# Designing a minibinder for a cyclic nucleotide-binding domain-containing protein

The target is a cyclic nucleotide-binding domain-containing protein from Dermacoccaceae, possibly one domain of it.

Target sequence: MSSAQLKQILAGIDLFTGLSPAAIAQIAESGSNFRSGPGSNVITEGSKDSGLRVVLQGSANVVVGGEDRGQIGVGDYVGELSMIDGAPRSATITAGPEGVETFALSPMAFMPLVRNDGDIAAALLKTLVARLRKVEAAQK

Starting binder sequence: MSKKKGKDSNEEMVKTVHKLVKKAQKAKDPEERKYYFRQIKREVRKLSEDKARKGMLELLDEFQ

Predicted starting complex, target first:
Amino acid sequence: MSSAQLKQILAGIDLFTGLSPAAIAQIAESGSNFRSGPGSNVITEGSKDSGLRVVLQGSANVVVGGEDRGQIGVGDYVGELSMIDGAPRSATITAGPEGVETFALSPMAFMPLVRNDGDIAAALLKTLVARLRKVEAAQK
Amino acid sequence: MSKKKGKDSNEEMVKTVHKLVKKAQKAKDPEERKYYFRQIKREVRKLSEDKARKGMLELLDEFQ
Repeated sequence: MSSAQLKQILAGIDLFTGLSPAAIAQIAESGSNFRSGPGSNVITEGSKDSGLRVVLQGSANVVVGGEDRGQIGVGDYVGELSMIDGAPRSATITAGPEGVETFALSPMAFMPLVRNDGDIAAALLKTLVARLRKVEAAQK
Repeated sequence: MSKKKGKDSNEEMVKTVHKLVKKAQKAKDPEERKYYFRQIKREVRKLSEDKARKGMLELLDEFQ
């Protein structure tokens, strides 16, 4: 996947809404791309390899506590909050029938960007606040 | 003797807000949830960039 295609996908996910092209470029430079063959394991629930994973191509299946949570595709992501606290993986992700390509960003790579750029920090805060709004809407 | 803790309040603030959000999500009592929202607003005031800070505080005020 080209650097331009990666940046376009990252700029389009709601986690990074409003970030400058320069901030998106820094995020892209700080992570790595991985390809996983059909049905192979991408993330294991309980593992300590925390951080963000963004689907760049293909699809993946999500399982939590043994329950199928469905499929994720291009532009979907998991682990955004584990970048903050380093918590173990809370879901198992397996590559879909055509495999999956993912962008991975560790807490060690990401939190320095948060430290040095208040706009990146604000993007995370916006995601956290949005989770509160969804919970409140569902409870009423 | 001193730690390398003085580098960045943004990171510490984000971590603290994350914990407070988790507490607010689990709280069933509206007054308890309101308390956590006040603490989240207090933490967000530590955000260094003025526009980002104002935007976040306006967003949090919509929970009032």

Nothing here has been measured; structures and outcomes alike are computed predictions.

1. There is reason to expect that E11R+K15E weakens binding relative to the starting design. Binder E11, on helix 1, lies against target M111 and forms a salt bridge with target R115, while binder K15 touches target I84. The variant cannot be placed reliably. Setting arginine opposite arginine plausibly turns attraction into repulsion, but the two charge reversals are not tested separately.

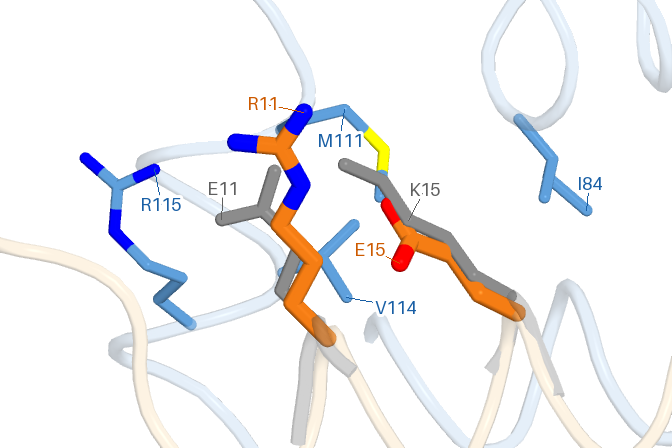
E11R+K15E beside target I84, M111, V114 and R115, with old side chains in gray, new ones in orange and target residues in blue. Throughout, dashed lines are the polar contacts of just the one model drawn; the discussion ignores those that don't recur across predictions.

2. Prediction places N10W+F37K+I40W below the current lead, still the starting design. Binder N10 rests on target R115 and A121, binder F37 covers target L132 and E136, and binder I40 grazes target L132. No dependable complex emerges, so crowding by the tryptophans and loss of the phenylalanine's nonpolar packing remain only possible causes.

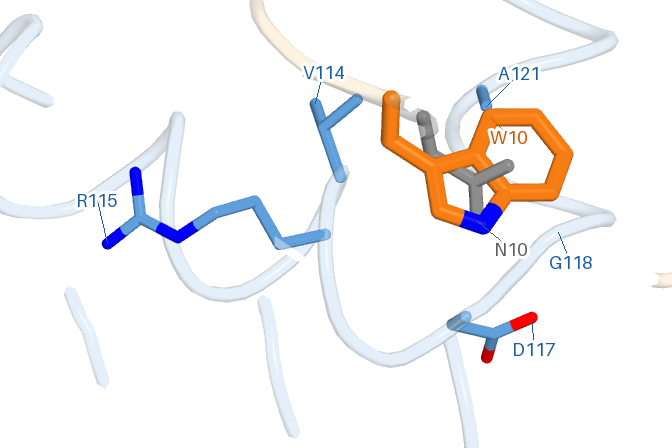
N10W with target V114, R115, D117, G118 and A121.

3. In the model, V14Y+F63Y renders the binder less sticky toward the target. Binder V14 sits among target I84, A121, L124 and L125, and binder F63, on helix 3, meets target V129, L132, R133 and E136. The new arrangement is uncertain. Tyrosine may be too large and polar for the valine's hydrophobic site, whereas at position 63 it adds only a hydroxyl.

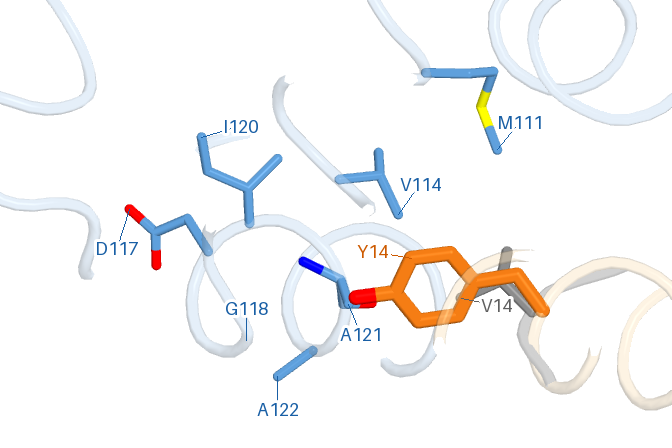
V14Y, laid onto the earlier design's pose, near target M111, V114, I120 and A121.

4. For E12R, predicted binding stays put. Neither glutamate nor arginine at this helix 1 position keeps in contact with the target, which probably explains why reversing the charge is tolerated. The current lead is retained.

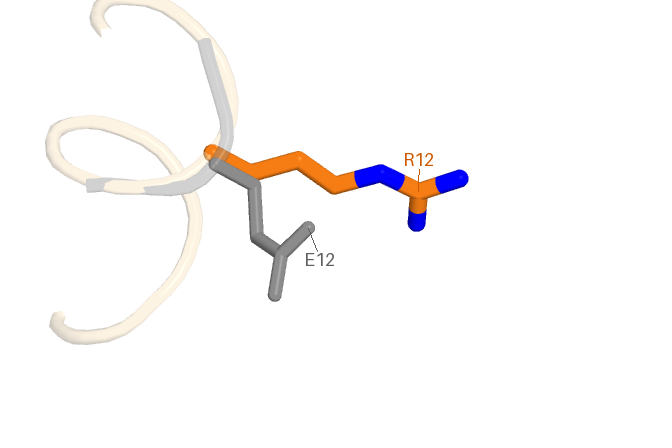
E12R, with no target residue close enough to be drawn.

5. The K7E+L59P variant looks like a step backward in the prediction. Binder K7 only brushes target R115, and binder L59 leans on target V129. The variant has no well-defined placement. Proline could disrupt helix 3, since it lacks the backbone NH needed for helical hydrogen bonding, though K7E may also contribute.

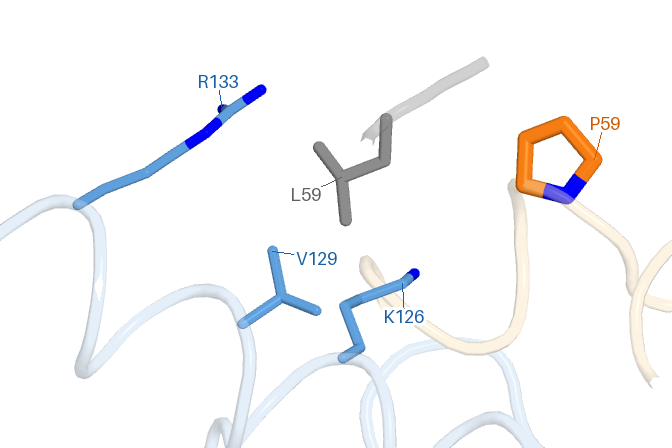
L59P, laid onto the earlier design's pose, near target K126, V129 and R133.

6. With E49Q, the binder is expected to bind about as tightly as the current lead. Binder E49, in a loop, touches target G118 and lies near the like charge of target D117. Glutamine keeps the contact and removes the charge, so any repulsion appears to cost little. The replacement is not kept.

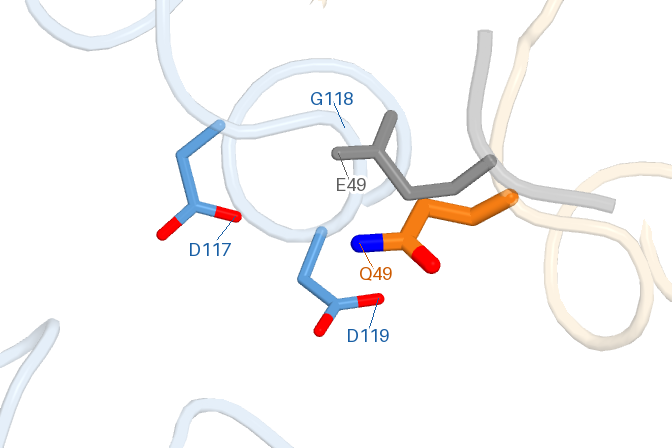
E49Q beside target D117, G118 and D119.

7. There is reason to expect weaker binding from V14L+H18M+L60F. Binder V14 occupies its hydrophobic site, binder H18 hydrogen-bonds to target D85, and binder L60 rests on target V129. The model finds no trustworthy fit for the variant. Extra bulk at 14 or 60 may hold the surfaces apart, and methionine cannot reproduce the histidine's hydrogen bond, but no single cause is isolated.

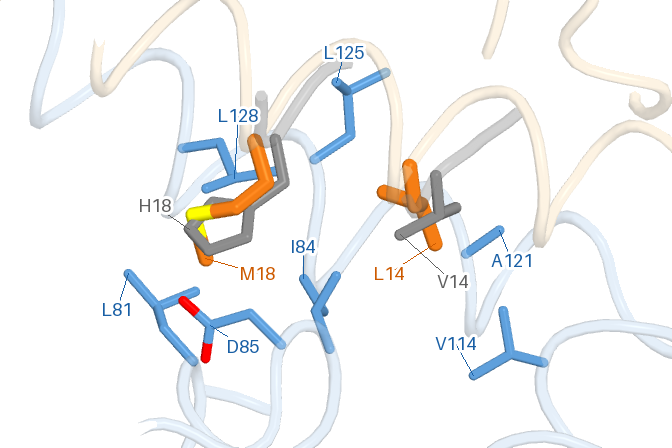
V14L+H18M among target L81, I84, D85, A121, L125 and L128.

8. Prediction places H18L level with the current lead, which stays. Leucine retains the histidine's packing against target L81, I84, D85 and L128 but gives up the hydrogen bond to D85. Elsewhere, binder K7 gains contact with target R115 and binder K15 leaves target I84. Filling this largely nonpolar patch seems to matter more than the hydrogen bond.

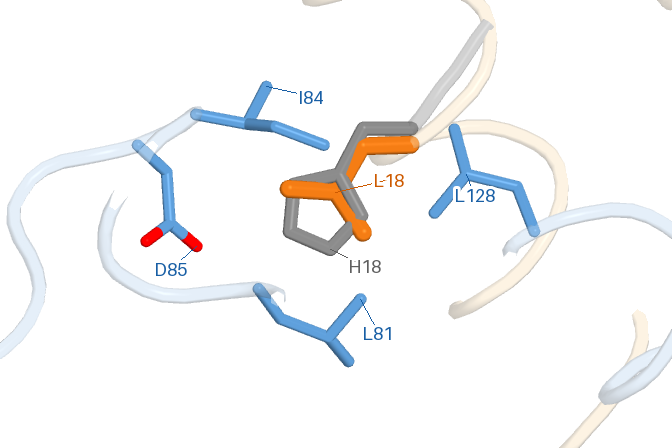
H18L against target L81, I84, D85 and L128.

9. As modelled, K7Y+V14M makes the binder adhere less well to the target. Binder K7 has only a glancing contact with target R115, while binder V14 is surrounded by nonpolar target residues. The new contacts cannot be assigned with confidence. Tyrosine, leucine and methionine at 14 have each accompanied a decline, suggesting limited room, although each came with other replacements.

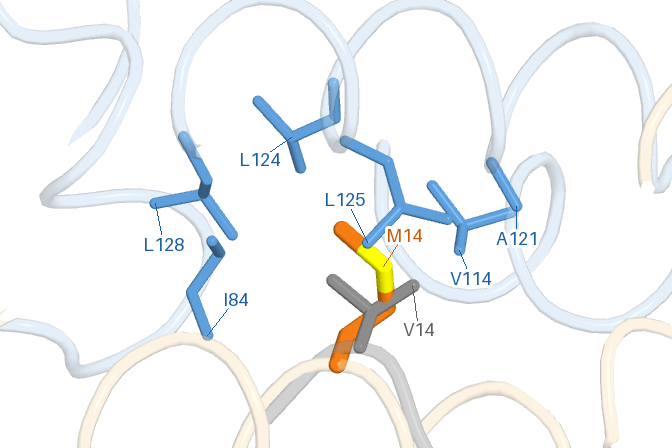
V14M among target I84, V114, A121, L124, L125 and L128.

10. For Q25E+L47N, computed binding is essentially unchanged, and the pair is not carried forward. Binder E25, on helix 1, keeps the glutamine's contact with target V135 and adds a salt bridge to target R131. In the binder loop, L47 touches target G118, whereas N47 has no steady partner. A gain and a loss may cancel, though contacts also shift elsewhere.

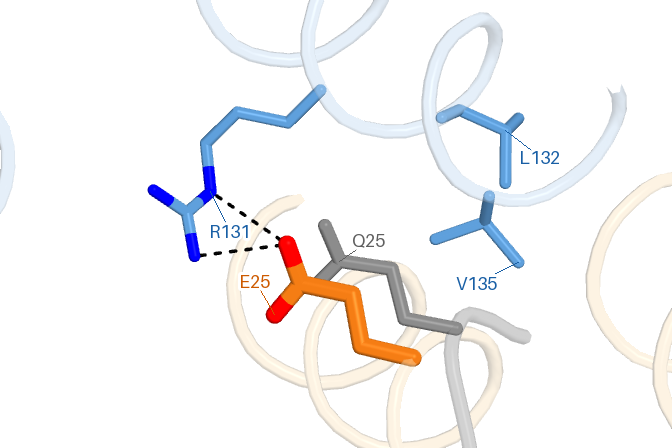
Q25E near target R131, L132 and V135.

11. The K22R variant looks like an even trade in the prediction and is not adopted. Lysine and arginine at this helix 1 position both form a salt bridge with target D85, so either way of supplying the positive charge appears to serve.

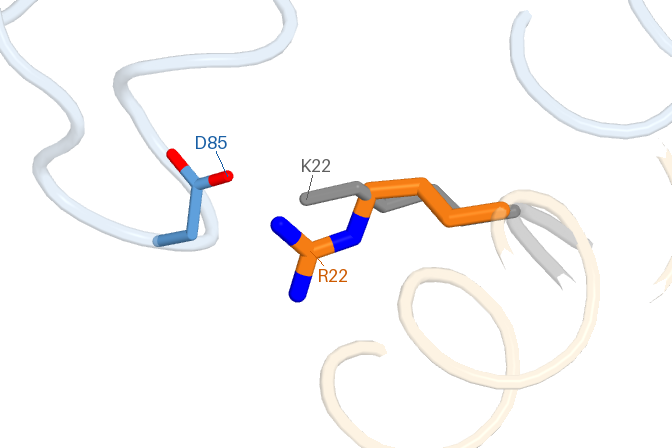
K22R opposite target D85.

12. With L47F+L59E, the binder is expected to bind far more tightly, and this variant becomes the current lead. Where binder L47 meets only target G118, F47 lies on the nonpolar patch of target A121, A122 and L125. Binder E59 preserves the leucine's contact with target V129 and adds packing and a salt bridge with target R133. Binder I40 also settles against target L132. Both hydrophobic burial and charge pairing could contribute, in unknown shares.

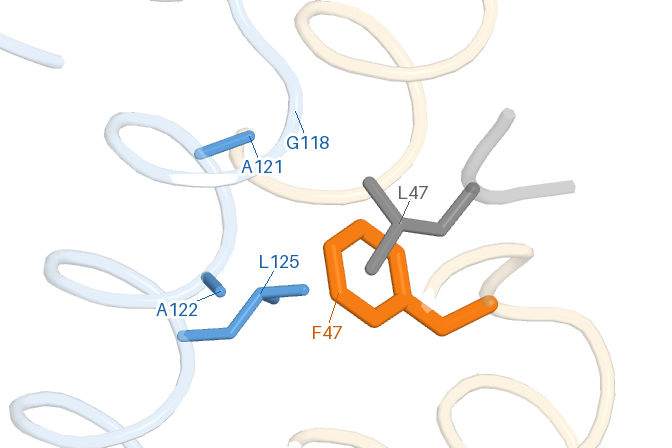
L47F beside target G118, A121, A122 and L125.

13. There is reason to expect that N10G+E59M+L60Y makes binding much weaker. In the current lead, binder N10 touches target A121, binder E59 pairs with target R133, and binder L60 contacts target V129. The variant yields no reliable complex. Methionine cannot form the salt bridge, glycine tends to loosen helices, and tyrosine may crowd the leucine's site; any of these could matter.

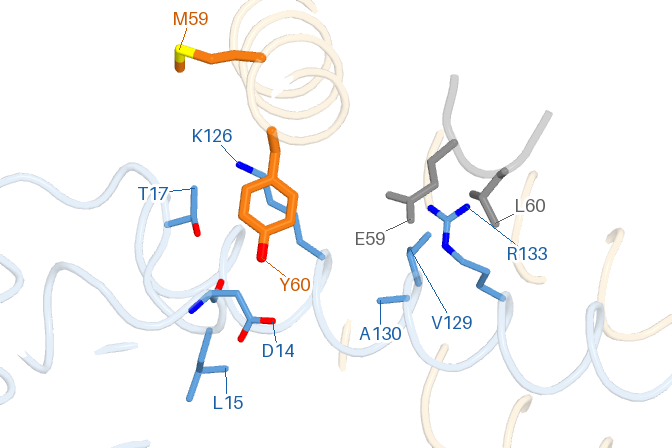
E59M+L60Y, laid onto the earlier design's pose, near target L15, K126, V129, A130 and R133.

14. Prediction places Q25E above the current lead, and it is carried forward with L47F+L59E. Glutamate again keeps the contact with target V135 and gains a salt bridge to target R131. Here the replacement stands alone and hardly changes side-chain size, so charge pairing is the likely cause. In variant 10, L47N or the different background may have masked the benefit.

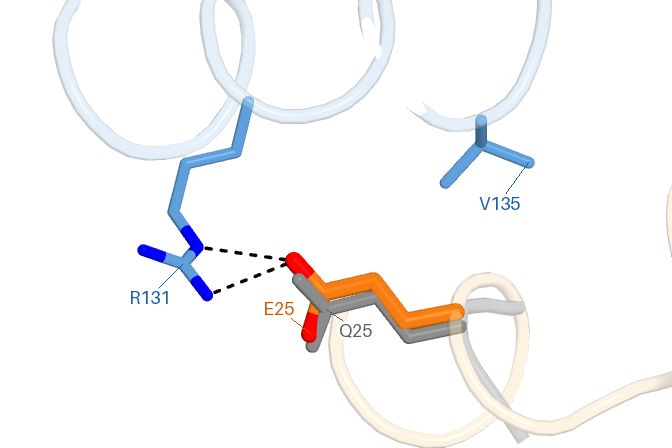
Q25E with target R131 and V135.

15. In the model, E11F+R33H+E49Y leaves the binder much less sticky toward the target. Binder F11 gains target I84 but forfeits the salt bridge to target R115. On helix 2, binder H33 hydrogen-bonds to target E136 in place of Q139, and binder Y49 gains a hydrogen bond to target D119. Meanwhile, binder H18 loses packing with target I84 and D85, and binder V21 with target L132. The losses along helix 1 may outweigh the additions.

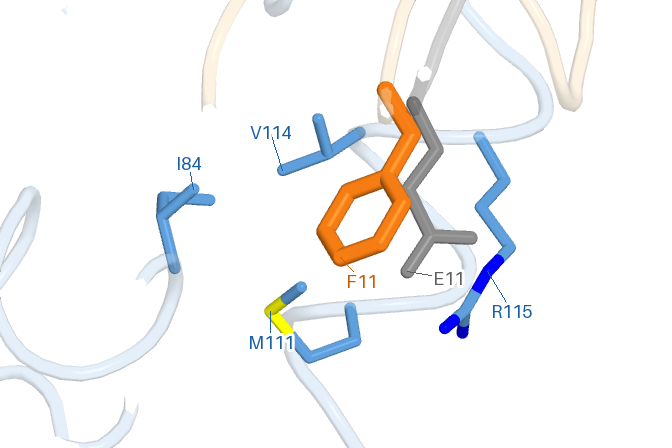
E11F among target I84, M111, V114 and R115.

16. For E11W+H18I+F47S, predicted binding falls sharply. Binder W11 reaches target I84, F110, M111 and V114 but has no salt bridge to R115. Binder I18 keeps the histidine's packing partners without its hydrogen bond, much as the tolerated leucine does. Small, polar S47 in the binder abandons target A121, A122 and L125. The replacements at 11 and 47 are therefore the likelier causes.

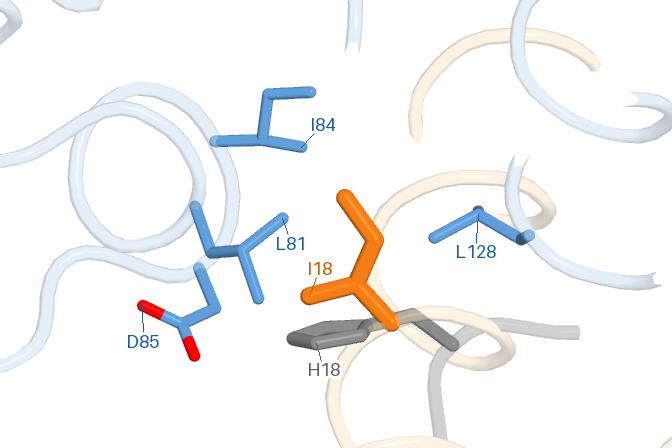
H18I against target L81, I84, D85 and L128.

17. The K7I+F47W+E59D variant looks like a setback in the prediction. Binder I7 has no steady contact, but the lysine's were already faint. Despite its size, binder W47 retains only target A122, losing A121 and L125. Binder D59, one methylene shorter than glutamate, leaves target V129 and exchanges the salt bridge with target R133 for a backbone hydrogen bond. Shape and reach seem to matter even within a chemical class.

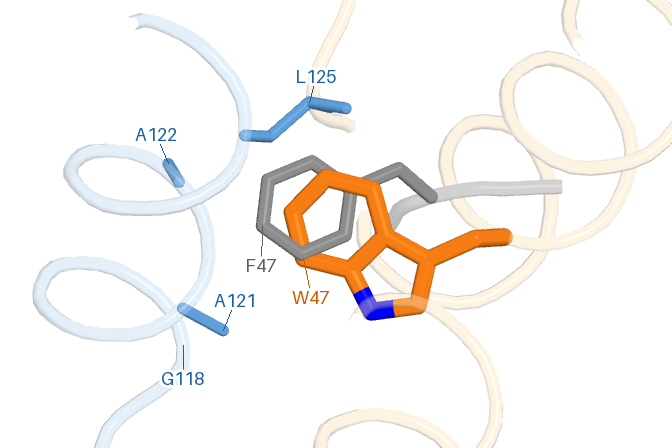
F47W near target G118, A121, A122 and L125.

18. With F37Y+F47L+F63Y, the binder is expected to bind more tightly, and the variant becomes the current lead. Binder Y37, on helix 2, stays on target L132 and shifts from target V135 to E136, forming a hydrogen bond there. Binder Y63 keeps the phenylalanine's contacts with target L132, R133 and E136. The restored binder L47 misses target A121 but holds A122 and L125, so this patch apparently does not require a ring. The new hydrogen bond is a plausible, though not isolated, source of the gain.

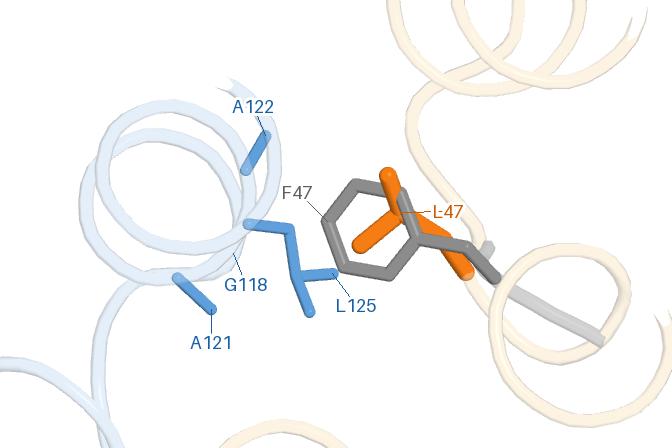
F47L beside target G118, A121, A122 and L125.

19. There is reason to expect far weaker binding from R33W+M56S+E59Q. Binder W33 trades the arginine's hydrogen bond with target Q139 for one to the backbone of target L132, and lies against target L132, V135 and E136. Binder M56 spans target L125, K126 and V129, whereas serine scarcely reaches the target. Binder Q59 touches target K126 and V129 but loses the salt bridge to R133. The lost packing and charge on helix 3 probably outweigh the new contacts.

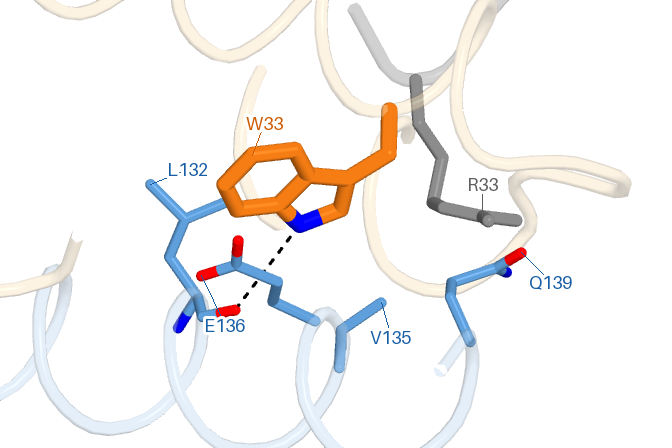
R33W with target L132, V135, E136 and Q139.

The best design is variant 18, which differs from the start by Q25E+F37Y+L59E+F63Y. It is predicted to bind far better than the starting design, with a confidently modelled interface.

Final binder sequence: MSKKKGKDSNEEMVKTVHKLVKKAEKAKDPEERKYYYRQIKREVRKLSEDKARKGMLEELDEYQ

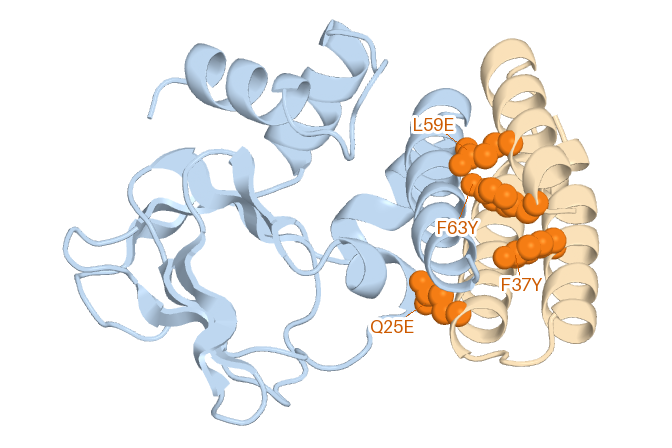
The final complex, with the target in pale blue, the binder in pale orange and side chains that differ from the start as orange spheres.

The predictions favor a binder that covers target I84 and the nonpolar helical face running from target A121 to L132. Binder M13, V14, V17, H18, V21, M56 and L60 supply this core. Position 14 appears to need a compact side chain such as valine, while 18 accepts histidine or leucine. At binder position 47, leucine or phenylalanine is favored when it reaches target A122 and L125. Aromatic rings at binder positions 37 and 63 cover target L132, and tyrosine at 37 can also hydrogen-bond to target E136.

Around this core, the predictions favor complementary charges: binder glutamates at 11, 25 and 59 facing target R115, R131 and R133, and lysine or arginine at 22 facing target D85. Only the gain at 25 is shown by a single replacement. The cautions come from combined replacements and are less certain: avoid enlarging binder residue 14, giving up glutamate at 11 or 59, putting serine at 47 or 56 or tryptophan at 47, and interrupting helix 3 with proline.